Biochemist: How does a minibinder grip a site where exposed proline, isoleucine and leucine lie beside charged side chains, across both loops and helices? That is the problem posed by the bacterial recombination protein RecR.

The target sequence is: MVRVFLYNIPMSDSIPKPVQDLIQAFSSLPGIGPKTASRLTMYLLQSPESASEQLVDSIRQLKASTLLCQTCWHLTLQDPCALCADPYRDPSVVCVVEDPADLIAIEKTGRFKGLYHVLHGVLSPIDGIGPDALKIDALIERVKASLDKEPLIREVILATNPTLEGETTANYLLRLLKPLGAKVTRIARGLPSGADIEYADEVTLTSAMEGRHEF

The starting binder is: SHHEENEKFNRLIDKTIERYDLGLTPEEEKRFYELWEKLKAEDSKETREALEAFLLEAIEKHKDASKKTRFSVTHLEIIYLMIKTHYEMQ

Structural biologist: It has to cover the greasy groups without stranding the polar ones away from water. Every structure and outcome here is computed, not measured. The binder has 90 residues, so any higher number belongs to RecR. It starts out making contact through helix 1, including F9 to R19, the loop residue Y20, and helix 4, including T74 to M89.

Biochemist: Binder L12 rests against target I126, and M82 against P125 and T168. How does the L12I, M82E variant bind compared with the start?

Structural biologist: It is predicted to bind far more weakly, with no reliable placement on RecR. Burying a carboxylate beside proline is probably costly, though L12I may contribute.

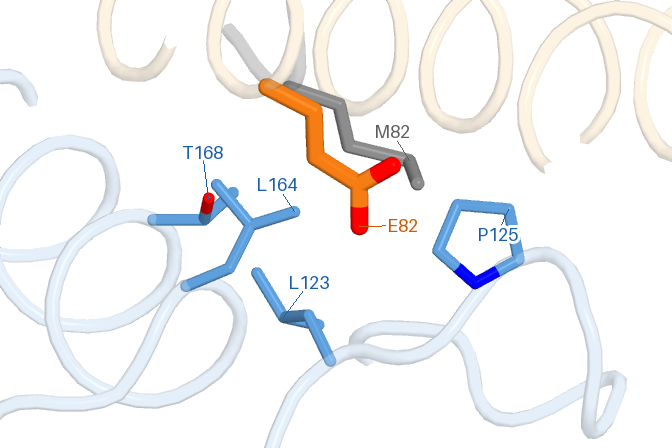
M82E near target L123, P125, L164 and T168, with the old side chain gray, the new one orange and target residues blue. Here and below, any dashes link polar atoms that lie close in one sampled model; a bond that most other predictions lack is treated as absent in the text.

Biochemist: T85 touches L164 and E167 and hydrogen-bonds to N171. True or false: T85I, with L12M beside I126, would outperform the start.

Structural biologist: False, it is expected to underperform badly, and its position is uncertain. Isoleucine lacks threonine's hydroxyl, so losing the bond to N171 is a plausible cause.

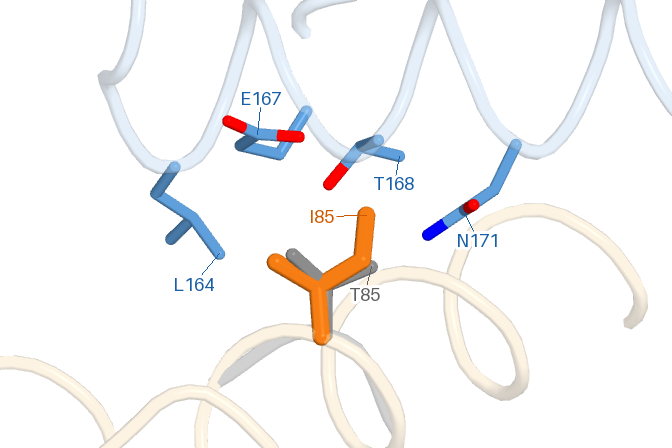
T85I superimposed on the earlier pose, near target L164, E167, T168 and N171.

Biochemist: R19 hydrogen-bonds to the I126 backbone, while I78 nestles among L123, P125 and P131. Would R19Y with I78W help or hurt?

Structural biologist: Hurt, severely, in the prediction. No dependable binding mode emerges. Tryptophan may crowd the target's loop, and tyrosine may miss the backbone that arginine reaches.

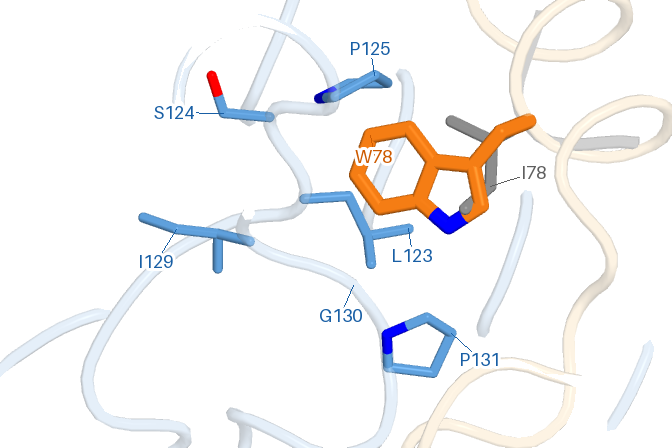
I78W superimposed on the earlier pose, near target L123, P125 and P131.

Biochemist: L81 lies against N171, Y172 and R175. What is the net effect of L81Y plus R19Q at that I126 backbone contact?

Structural biologist: A large predicted loss in binding. The new contacts are unclear, but glutamine has less reach than arginine, and a rigid ring may fit poorly against the target helix.

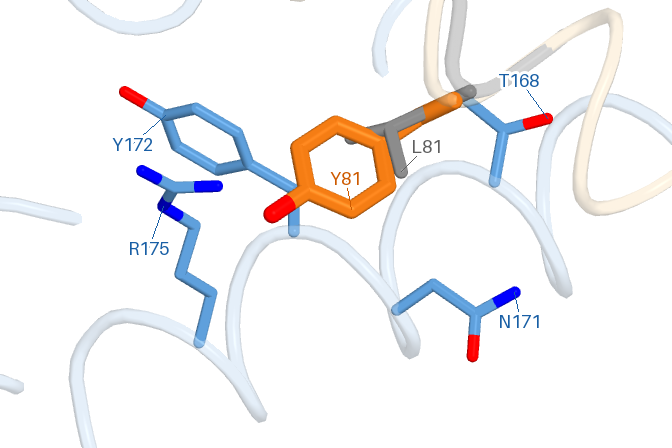
L81Y beside target T168, N171, Y172 and R175.

Biochemist: F9 touches L164. Classify F9W, with L81H at the contact with N171, Y172 and R175, as affinity-enhancing, affinity-reducing or neutral.

Structural biologist: Strongly affinity-reducing, as modelled, without a trustworthy arrangement. Histidine may be too polar to stand in for leucine, or tryptophan too bulky beside L164.

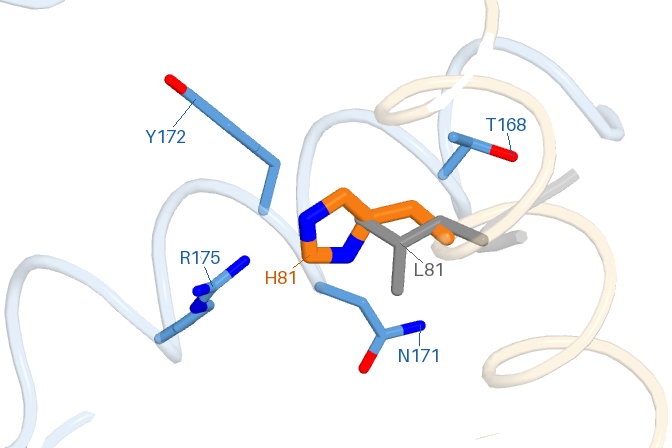
L81H beside target T168, N171, Y172 and R175.

Biochemist: Y20 leans on P125 and hydrogen-bonds to its backbone, and E77 forms a salt bridge with R175. Does the Y20F, E77Q variant lose affinity?

Structural biologist: Yes, much of the predicted affinity is lost, and the pose is doubtful. Phenylalanine lacks the hydroxyl and glutamine the charge, so this pair cannot tell us which matters.

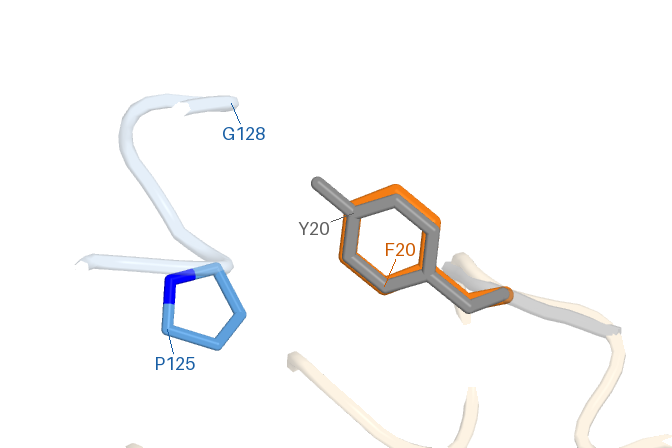
Y20F superimposed on the earlier pose, near target P125 and G128.

Biochemist: F9M alters the L164 contact, and I78Y the contact with L123, P125 and P131. Describe how that variant binds.

Structural biologist: Far more weakly than the start, by prediction, with no settled orientation. Tyrosine may bring too much bulk, along with a hydroxyl, into a nonpolar niche.

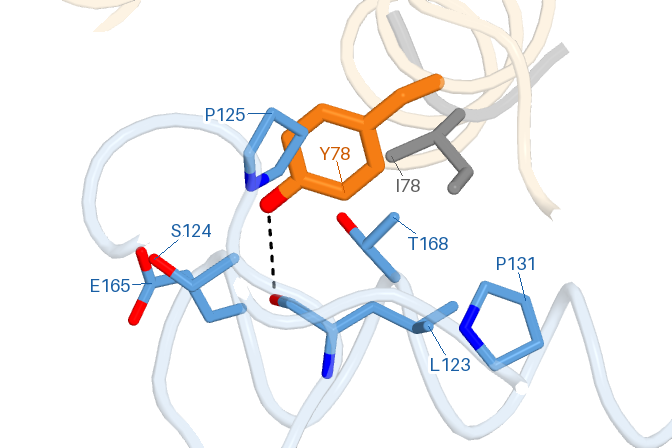
I78Y among target L123, P125, P131 and T168.

Biochemist: True or false: I78V in that same niche, with L81I where leucine meets N171, Y172 and R175, would outperform the start.

Structural biologist: False, it is expected to underperform. V78 keeps its partners, but I81 trades R175 for T168. T85 also shifts from L164 to T168, and binder K15 leaves I126. Even conservative changes of shape seem able to disturb the fit.

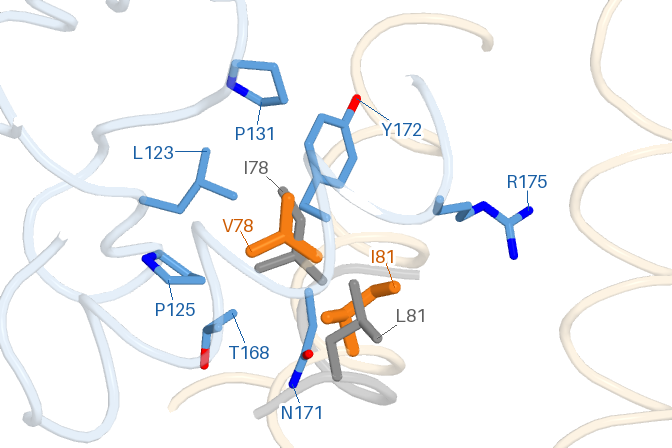
I78V and L81I with target L123, P125, P131, T168, N171, Y172 and R175.

Biochemist: T16 sits against P125. Would T16Y help or hurt, combined with I78M at the L123, P125 and P131 contact?

Structural biologist: Hurt, according to the prediction, so the start remains the best design so far. The placement is too uncertain for contacts to explain why.

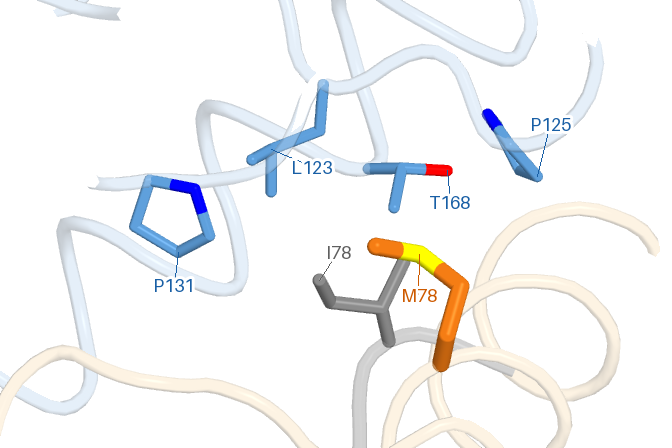
I78M among target L123, P125, P131 and T168.

Biochemist: H75 and K84, both on helix 4, have no lasting contact with RecR. What is the net effect of H75Q with K84V?

Structural biologist: A large predicted gain in binding. This becomes the best design so far, and both replacements carry forward. Q75 only grazes P125 and V84 has no consistent partner, so contacts do not explain the gain, and neither replacement can take sole credit.

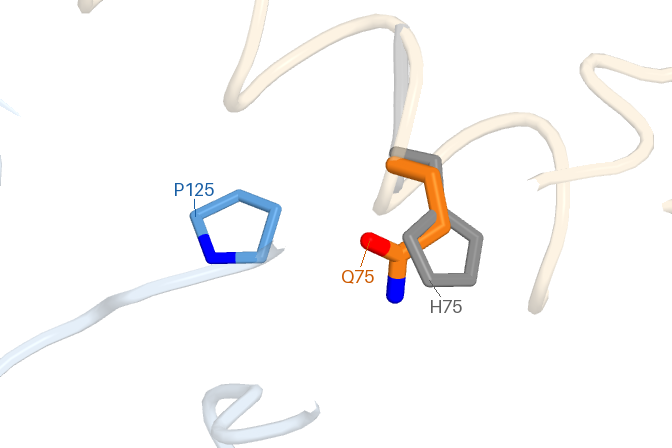
H75Q beside target P125.

Biochemist: In that design E77 pairs with R175, which Y80 just brushes. How would you classify E77S with Y80F?

Structural biologist: About neutral for predicted affinity, so it is not kept. S77 gives up the salt bridge, while F80 still brushes R175. That suggests the bridge is dispensable, and casts suspicion on Y20F in the earlier pair.

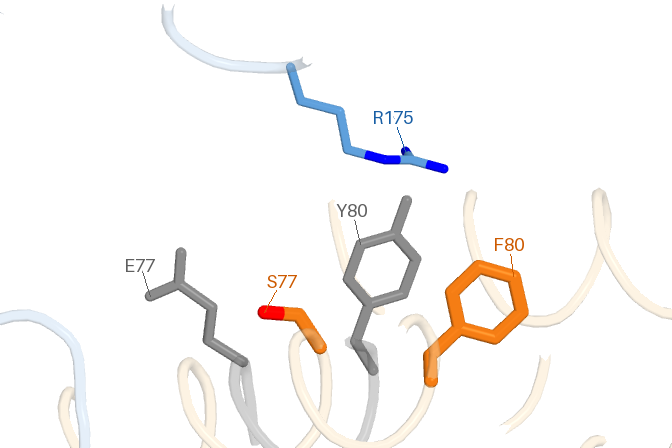
E77S and Y80F near target R175, with the old binder superimposed on the new pose.

Biochemist: Take T16Y at the P125 contact, now with I78F where isoleucine meets L123, P125 and P131. Does this variant lose affinity?

Structural biologist: Yes, the computed loss is large, and no convincing complex forms. Every aromatic tried at 78 accompanies a steep decline, suggesting limited room, although each comes with another replacement.

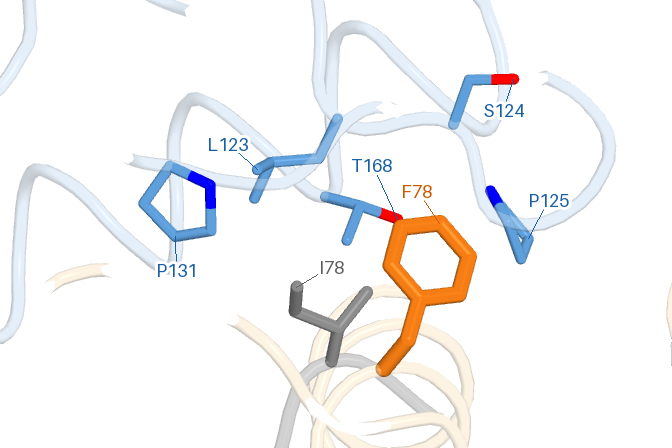
I78F among target L123, P125, P131 and T168.

Biochemist: T16F also changes the P125 contact, and Y80D the light touch on R175. How does that variant compare with the best design so far?

Structural biologist: It is modelled to bind far more weakly. F16 still meets P125 and D80 forms a salt bridge with R175, but E77 loses its own, and I78 parts from L123. The bridge merely changes hands, while the ring at 16 may disturb nearby packing.

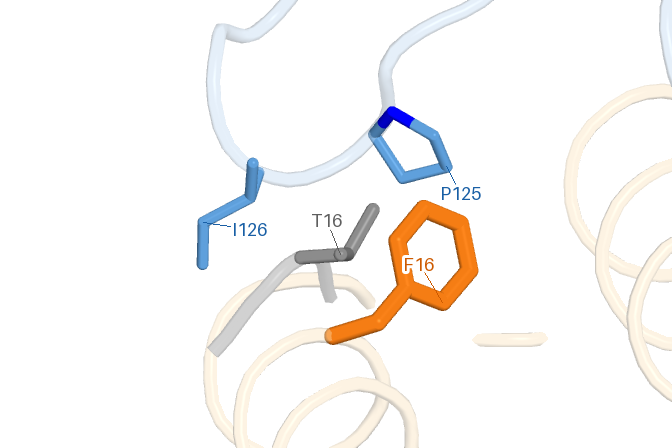
T16F beside target P125 and I126.

Biochemist: T85 contacts L164 and E167 and bonds to N171, while M89 covers T163, L164 and E167. True or false: T85Q with M89L would outperform the best design so far.

Structural biologist: False, it is predicted to fall far short, with its geometry unresolved. Glutamine can hydrogen-bond but may be too long here, and leucine lacks methionine's flexible reach.

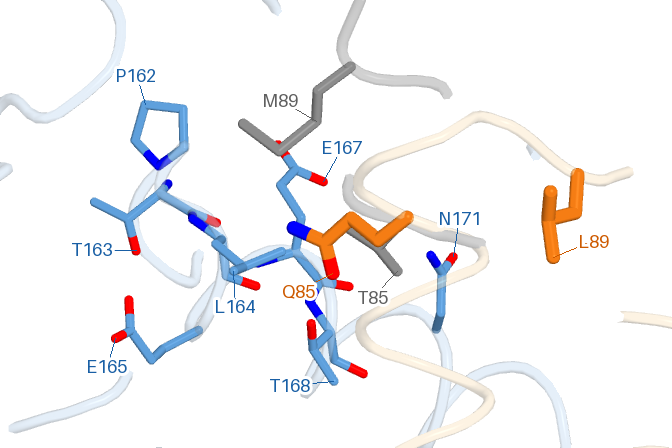
T85Q and M89L superimposed on the earlier pose, near target T163, L164, E167 and N171.

Biochemist: Would T16I at P125 help or hurt, together with L81Q where leucine touches N171, Y172 and R175?

Structural biologist: Hurt, by a wide computed margin. I16 stays on P125 and Q81 keeps N171 and Y172, but Q81 loses R175 and M89 loses T163. Leucine probably suits the tyrosine ring and arginine's hydrocarbon stem better than an amide does.

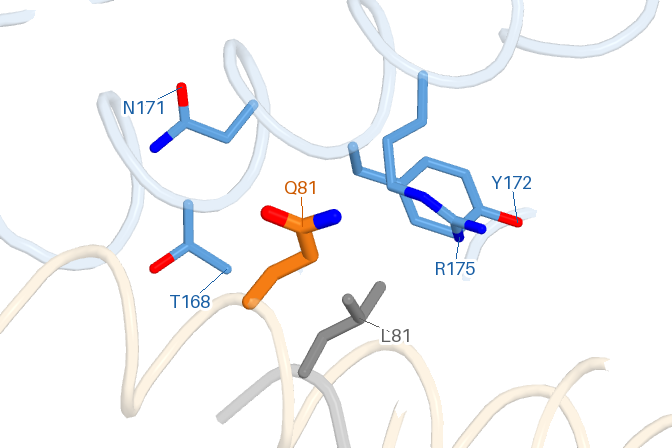
L81Q beside target T168, N171, Y172 and R175.

Biochemist: E77 still pairs with R175, and H86 on helix 4 scarcely reaches L164. What is the net effect of E77A with H86Y?

Structural biologist: A net gain in predicted binding, and both replacements join the best design so far. A77 has no stable contact, while Y86 settles against L164. Better cover of that leucine may help, as may alanine's preference for helices, but their shares cannot be separated.

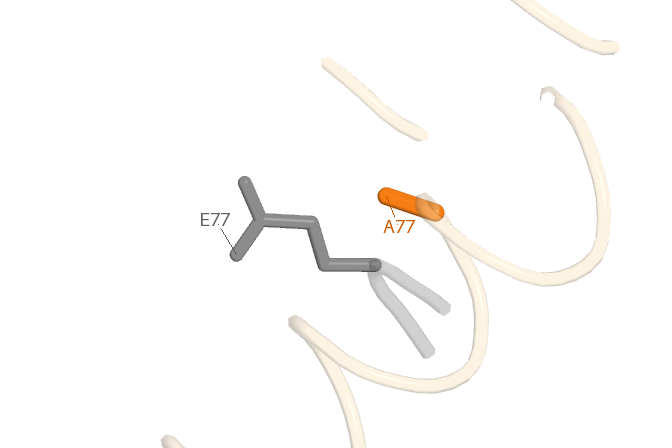
E77A, with the old binder superimposed on the new pose and no target residue near enough to draw.

Biochemist: R19 bonds to the I126 backbone, and T85 to N171 while touching L164 and E167. Does the R19I, T85H variant lose affinity?

Structural biologist: Yes, a great deal in the prediction, and it cannot be placed with confidence. Isoleucine's side chain cannot hydrogen-bond, and histidine probably cannot reproduce threonine's compact geometry.

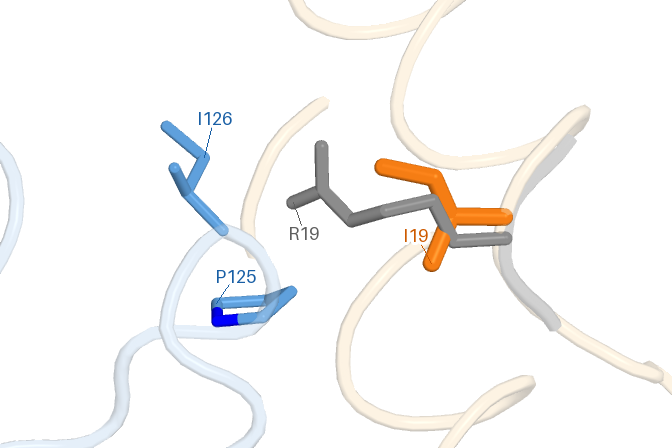
R19I superimposed on the earlier pose, near target P125 and I126.

Biochemist: T16 and M82 now both touch P125 and I126, with M82 also reaching L164. Describe how the T16L, M82W variant binds.

Structural biologist: More weakly than the best design so far, as modelled. Both positions keep their partners and W82 adds T168, but I78 loses P131. The added bulk may push helix 4 out of its closest fit.

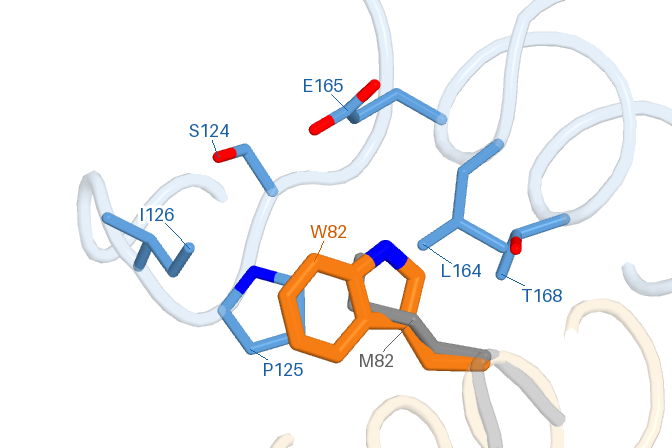
M82W among target P125, I126, L164 and T168.

Biochemist: Which design is best overall?

Structural biologist: The one carrying H75Q, E77A, K84V and H86Y. It is predicted to bind far better than the start, with a confidently modelled interface in which E52, on binder helix 3, forms a salt bridge with R175.

Its sequence is: SHHEENEKFNRLIDKTIERYDLGLTPEEEKRFYELWEKLKAEDSKETREALEAFLLEAIEKHKDASKKTRFSVTQLAIIYLMIVTYYEMQ

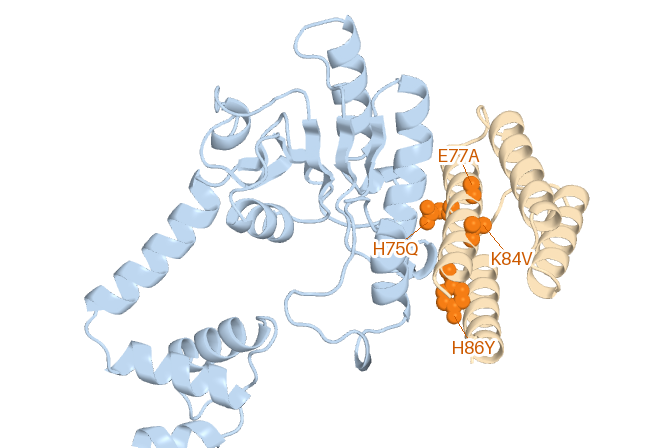
The final complex, with the target pale blue, the binder pale orange and side chains that differ from the start as orange spheres.

Biochemist: So what does this target want from a binder?

Structural biologist: The predictions favor moderately sized, mostly nonpolar side chains around target P125 and I126, supplied by binder L12, T16, I78, I79 and M82, with T74 and I78 covering P131. They also favor hydrogen-bond donors that reach the backbone there, as R19 and Y20 do. Along the target helix, they favor leucine at 81 against Y172 and R175, a small hydroxyl-bearing residue at 85 for N171, and Y86 and M89 over L164. Position 77 does not appear to need an acid, and Q75 with V84 is favored for reasons the contacts leave open.

Because the replacements come in pairs, the cautions are inferences. The predictions argue against aromatics at 78, extra bulk at 16, charge or a large ring at 82, reshaping L81, and giving up the hydrogen bonds at 19, 20 and 85.